Interviewer: The target is a C1q domain-containing protein from Bacillaceae: MDYPCPQTQCFPIPEPIFLPQSAFRAVNNSFEQRVTANLPLSPVQFPDVEFDLNNEYNPVTSTFIPKQNGIYSLIASVNFGPDIISNYRVLIIIQVNGVTTVGDNDFFGDIPIGDATSVSAILPLASGDEVNVAVISSTDGVLFVNPAAIHFQAAIFPFTGITSSMTNNASRSNSFSSQKF

The starting design is a 67-residue minibinder: RQQFSLAEAAELQQKFLRRMARERGEDPDAPLPNDDLHDAIFAVVFPDQVEDPSFSIADLEAFLAEQ

In silico complex, binder last:
């Protein structure tokens, strides 16, 4: 029977329990996307992945699917240009499982170079949630190709209440129970 | 509490505005400005964030409760 060493000398310092890092950034450096007045564009396409630390973003569907429960910072931005110079509105939305969760509705003057519209939020997400972006404009136009203004990103906060062991200090228990040789 | 996709909101705003026009004896097929349509969609998705709407928020909420 292996008796553990005295705590201060032989007891292994518990390995930190690191959840997998979770962050991604996708942009559009590929193609314009048509927006028809008052018809949703959903999902907005972000086909060009700059990084995806946990393989959680699908660039074909432009959908982020977290692999773990957590509190996430989410950022989405588009750059819209109207076909006709006019006053208009653009609503950008982050959707979770098809449900409109957060959004920003911006008003723009008659400026020919277009506008950037963005939304950010800190949200609890569950493993398997499907997160993507939708846009609606009050006028016909396009989402430009502009990686600086066209992006979809997320990162998990490292100390969420999602790992049940964290609420019970199970991190120390896990290290204790995983002591093998 | 009711949560809608953006596609659902776009459909519901049309039903709502046509219903309100009929109840007032107005032409339900009369064209509306695109900004007013947009604001109605926005109000379906995020009620209480629309400033100075051309429609009653209370009427919209009652309509949505029936859906």
């Amino acid at each position: 029977m292996d008796y553990p060493c005295p705590q201060t000398q032989c007891f292994p310092i518990p390995e930190p329990i690191f959840l997998p890092q979770s962050a991604f950034r996708a942009v559009n450096n590929s193609f314009e996307q048509r927006v028809t007045a008052n018809l949703p564009l959903s999902p907005v396409q972000f086909p060009d992945v700059e990084f995806d630390l946990n393989n959680e973003y699908n660039p074909v569907t432009s959908t982020f699917i977290p692999k773990q429960n957590g509190i996430y910072s989410l950022i989405a931005s588009v750059n819209f240009g109207p076909d006709i110079i006019s006053n208009y509105r653009v609503l950008i939305i982050i959707q979770v499982n098809g449900v409109t969760t957060v959004g920003d509705n911006d008003f723009f003057g008659d400026i020919p170079i277009g506008d950037a519209t963005s939304v950010s939020a800190i949200l609890p997400l569950a493993s398997g949630d499907e997160v993507n972006v939708a846009v609606i404009s009050s006028t016909d136009g396009v989402l430009f190709v502009n990686p600086a203004a066209i992006h979809f990103q997320a990162a998990i906060f490292p100390f969420t209440g999602i790992t049940s062991s964290m609420t019970n200090n199970a991190s120390r228990s896990n290290s204790f129970s995983s002591q093998k040789f | 509490r009711q949560q809608f996709s953006l596609a659902e909101a776009a459909e519901l705003q049309q039903k709502f505005l046509r219903r309100m026009a009929r109840e007032r004896g107005e032409d339900p097929d009369a064209p509306l400005p695109n900004d007013d349509l947009h604001d109605a969609i926005f109000a379906v998705v995020f009620p209480d964030q629309v400033e100075d709407p051309s429609f009653s928020i209370a009427d919209l909420e009652a309509f949505l409760a029936e859906q």

How does it sit?

Designer: It lies across the target's strands. The binder's opening loop pairs with the backbone of target T100, its first helix rests against target P40, and its second helix covers target R89, L91 and I136. These structures and all effects on binding are computed estimates, not measurements.

Interviewer: Each mutant is compared with the baseline, the best design so far. Is binding worse after I41->T with F42->T?

Designer: Yes, it is predicted to be worse. In the baseline's second helix, I41 touches target I136, and F42 lies against target L91 and N105. The mutant has no reliable placement. Two small, polar threonines may cover this largely hydrophobic patch poorly, though their effects aren't separated.

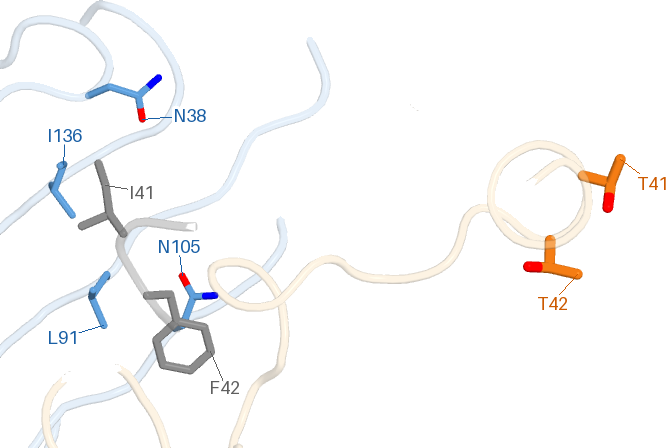
F42->T and I41->T laid onto the baseline pose near target L91, N105 and I136, with old side chains gray, new ones orange and target residues blue. Here and below, any dashes link polar atoms that lie close in one sampled model; the text follows the consensus of the predictions, so the two can differ.

Interviewer: True or false: with F4->Y and I41->T, it no longer binds as well.

Designer: False; predicted binding is far better, and this becomes the baseline. Binder Y4 keeps the backbone hydrogen bonds to target T100, while T41 only grazes target I136. Binder L6 gains contact with target A134 and V135, plus a backbone hydrogen bond to Q95. That closer seating may explain the gain, but neither swap can claim it alone.

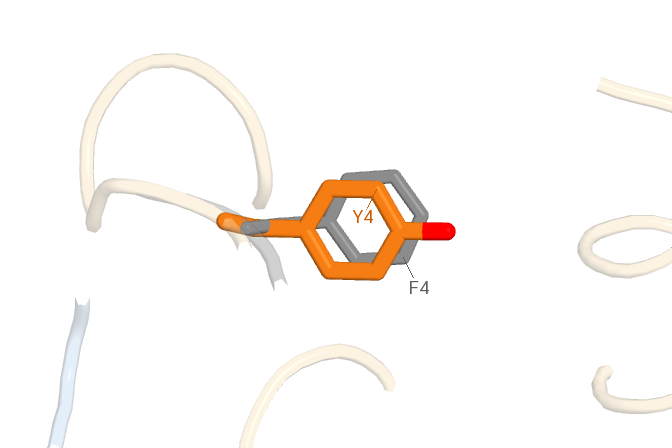
F4->Y, with no target residue close enough to be drawn.

Interviewer: Does F42->T alone improve on that baseline?

Designer: No, predicted binding declines sharply, with no dependable pose. Threonine probably cannot replace the broad aromatic surface that binder F42 lays over target L91 and N105.

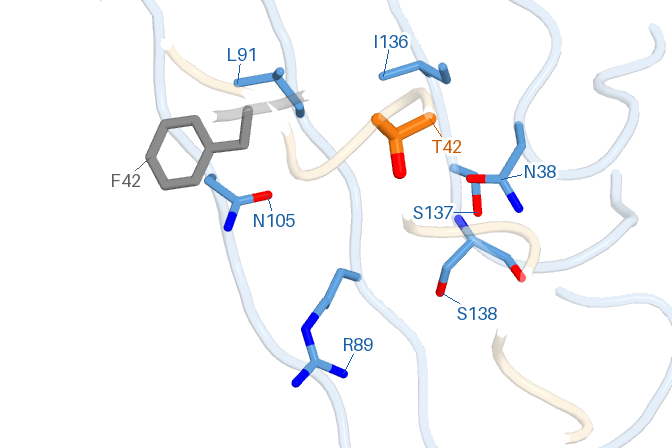
F42->T laid onto the baseline pose, near target R89, L91 and N105.

Interviewer: Does D35->A damage the interface?

Designer: Yes, binding likely suffers badly. Binder D35, in the second helix, forms a salt bridge with target R89 and a hydrogen bond with S138. Alanine can form neither, which may be why the mutant has no clear placement.

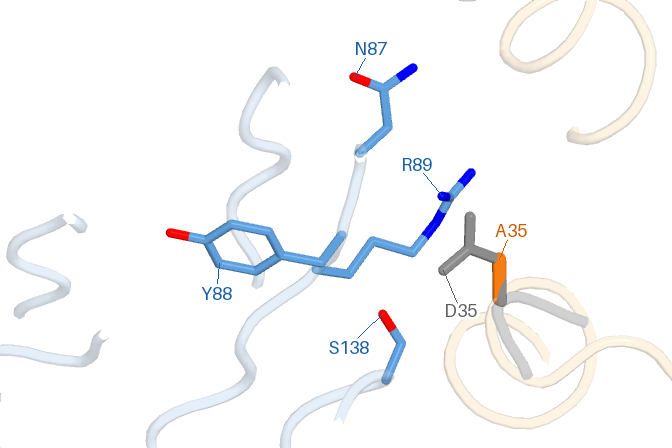
D35->A beside target Y88, R89 and S138.

Interviewer: Would H38->L hurt how the binder sticks?

Designer: Yes, it's predicted to hurt. Binder H38 nestles among target R89 to L91 and I136 to S138, and hydrogen-bonds to N105. Leucine keeps the backbone bond to target N38 and some packing, but loses the N105 bond. Binder D35 also loses its salt bridge, so the polar ring may help position its neighbors.

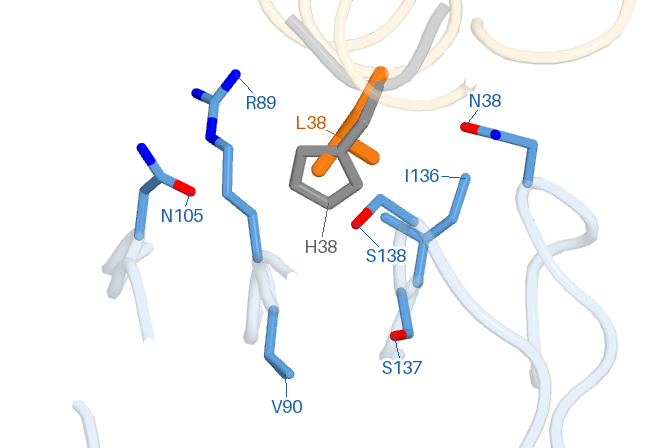
H38->L among target N38, R89, N105 and I136.

Interviewer: Does V45->T with F46->S reduce affinity?

Designer: Yes, predicted affinity falls steeply, and the pose becomes uncertain. Binder V45 normally touches target T100, while F46, just beyond the second helix, covers target I93 and T101 to G103. The polar replacements probably give up too much hydrophobic contact between them.

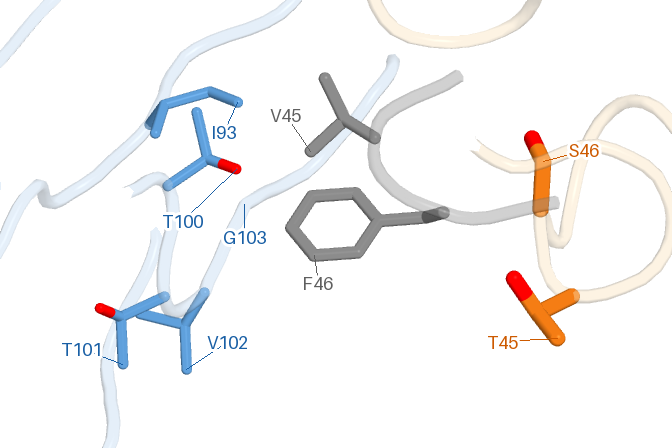
V45->T and F46->S laid onto the baseline pose, near target I93 and T100 to G103.

Interviewer: Is it a worse binder after N34->L with D35->L?

Designer: Yes, it is expected to bind worse. Binder N34 hydrogen-bonds to target N38, which L34 hardly reaches. Binder L35 leans on target Y88 and R89, without the salt bridge or the bond to S138. Greasy contact seems a poor substitute at this polar edge.

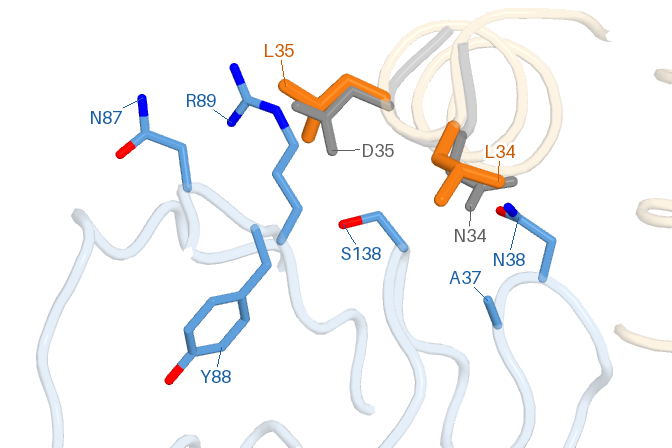
N34->L and D35->L near target N38, Y88, R89 and S138.

Interviewer: True or false: L6->G with D39->E weakens binding.

Designer: True, modelled binding is far weaker, with no convincing pose. Glycine removes the first-helix side chain lodged against target P40, I93 and A134 to I136, and can loosen a helix. Glutamate keeps binder D39's charge, but its length could disturb the salt bridge to target R89. Either could contribute.

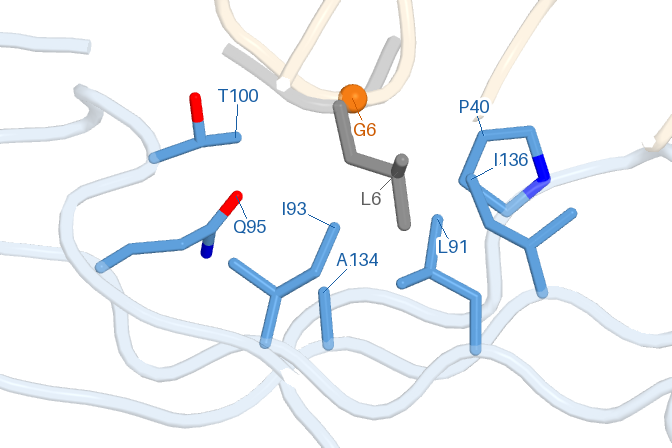
L6->G near target P40, I93, A134 and I136.

Interviewer: Does the mutant with S5->D and H38->M have improved binding?

Designer: No, predicted binding declines greatly, and its placement is unresolved. Binder S5, in the opening loop, only brushes target Q95, G98 and T100. Aspartate adds charge there, while methionine lacks the ring that bonds to target N105. Losing histidine is a plausible cause, but it isn't isolated here.

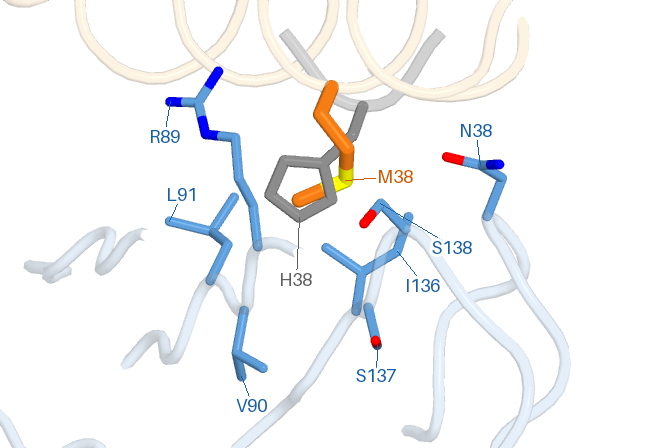
H38->M among target R89, L91, I136 and S138.

Interviewer: Do Q3->I and N34->L damage the interface?

Designer: Yes, binding likely suffers severely, and no trustworthy pose emerges. Binder Q3 normally rests on target V99, and N34's amide bonds to target N38. Leucine cannot make that side-chain bond, and branched isoleucine might disturb the opening loop.

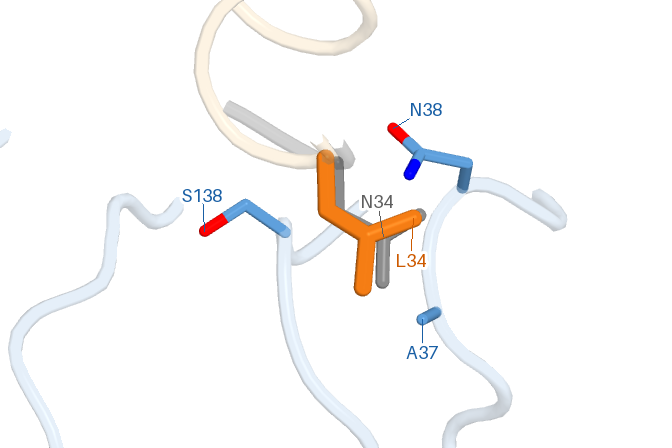
N34->L beside target A37, N38 and S138.

Interviewer: Would A10->V hurt?

Designer: No, it is predicted to help, and it joins the baseline. Both residues touch target P40 from the first helix, and the larger valine may fit the proline ring more snugly. However, binder L6 loses its contacts with target Q95, A134 and V135, so the contacts don't fully explain the gain.

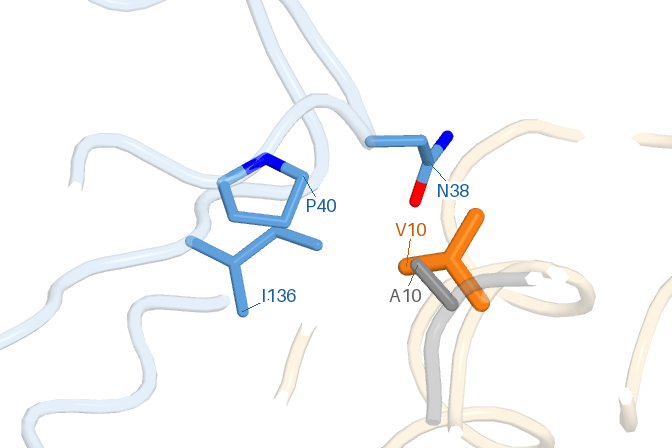
A10->V near target N38, P40 and I136.

Interviewer: Does V10->A with N34->A reduce affinity?

Designer: Yes, computed affinity drops a long way. Binder A10 still touches target P40, and binder L6 regains its earlier contacts. Binder A34 keeps the backbone bond to target N38 but loses the side-chain one. Undoing the favorable valine probably costs something, and the missing amide may add to that.

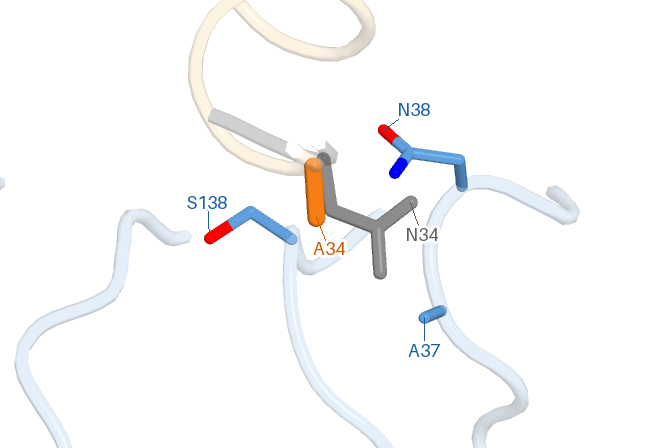
N34->A beside target A37, N38 and S138.

Interviewer: Is binding worse after Q2->K with Q13->A?

Designer: No, it is predicted to be better, and both swaps enter the baseline. These positions, in the opening loop and first helix, make no lasting target contact before or after. Binder F46 gains contact with target T100, while binder N34 stops resting against target S138. The effect may be indirect; the contacts offer no clear reason.

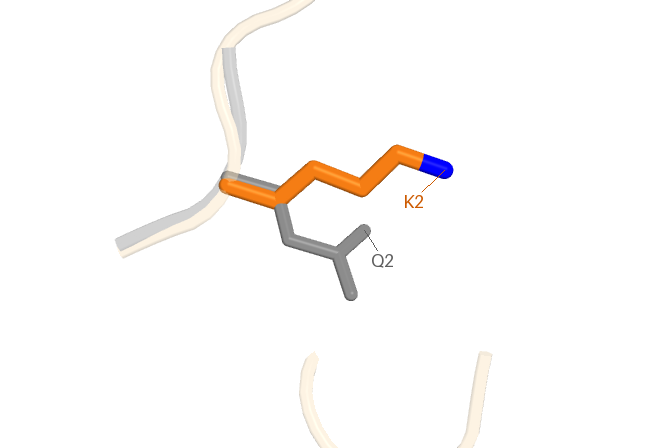
Q2->K, with no target residue near enough to be drawn.

Interviewer: True or false: with A7->K and F46->L, it binds less well.

Designer: True, far less well in the prediction, and the binder shifts position. Binder A7 skims target P40, and F46 spans target L91, I93 and T100 to G103. Neither replacement holds a consistent contact, and binder L6 loses target I93. Leucine may be a poor stand-in for the flat ring, though lysine could also contribute.

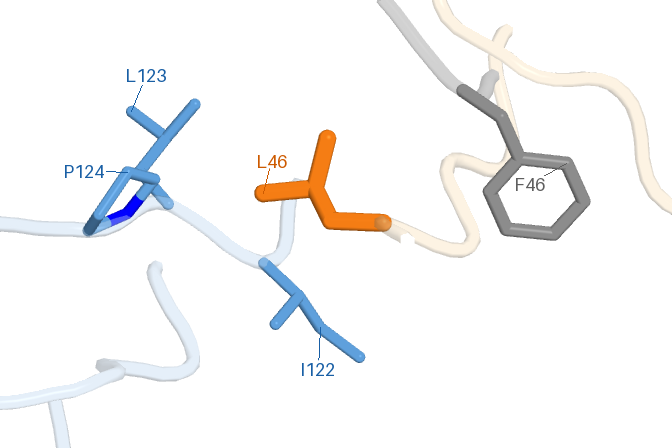
F46->L with the old binder laid onto the new pose, near target I122, L123 and P124.

Interviewer: Does Y4->R with L6->N improve binding?

Designer: No, expected binding declines sharply. Binder R4 preserves the backbone bonds to target T100. Binder N6 keeps target P40 and bonds to Q95, but gives up I93 and I136, while binder F46 loses target I93 and T100. Lost hydrophobic packing is a likely cause, though arginine's share is unknown.

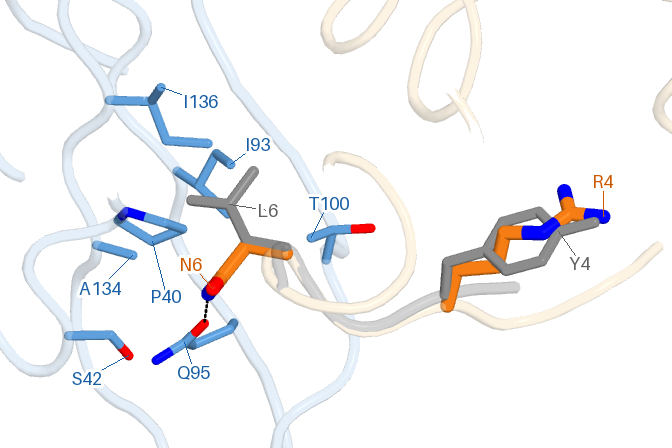
Y4->R and L6->N near target P40, I93, Q95, T100 and I136.

Interviewer: Which design ranks highest overall?

Designer: The one carrying Q2->K, F4->Y, A10->V, Q13->A and I41->T. Its interface is confidently modelled, and it is predicted to bind far better than the start: RKQYSLAEAVELAQKFLRRMARERGEDPDAPLPNDDLHDATFAVVFPDQVEDPSFSIADLEAFLAEQ

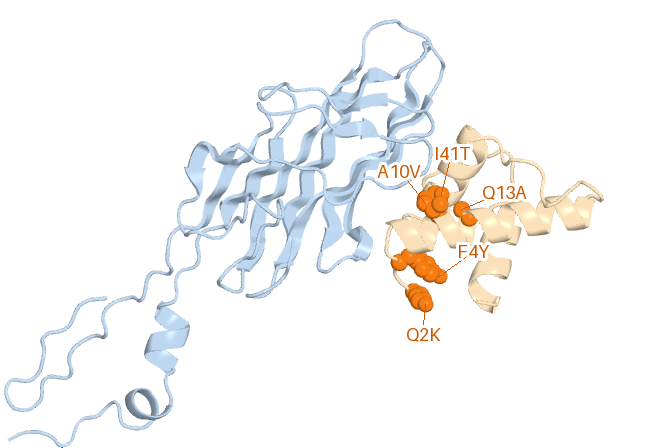
The whole final complex, with the target pale blue, the binder pale orange and side chains that differ from the start as orange spheres.

Interviewer: What does this target want from a binder?

Designer: The predictions favor hydrophobic cover across its strands: binder L6 against target I93 and I136, binder F42 over target L91, and binder F46 along target T100 to G103. At binder position 10, valine is preferred to alanine against target P40. Binder position 4 bonds to target T100 through its backbone, and tyrosine there is favored together with threonine at 41.

They also favor matched polar groups alongside: binder N34's amide for target N38, acidic D35 and D39 for target R89, and binder H38 for both packing and the bond to target N105. They disfavor replacing that polar set with nonpolar side chains, or making the hydrophobic anchors smaller or polar. The evidence is clearest at binder positions 10, 35, 38 and 42, where single swaps isolate the effect.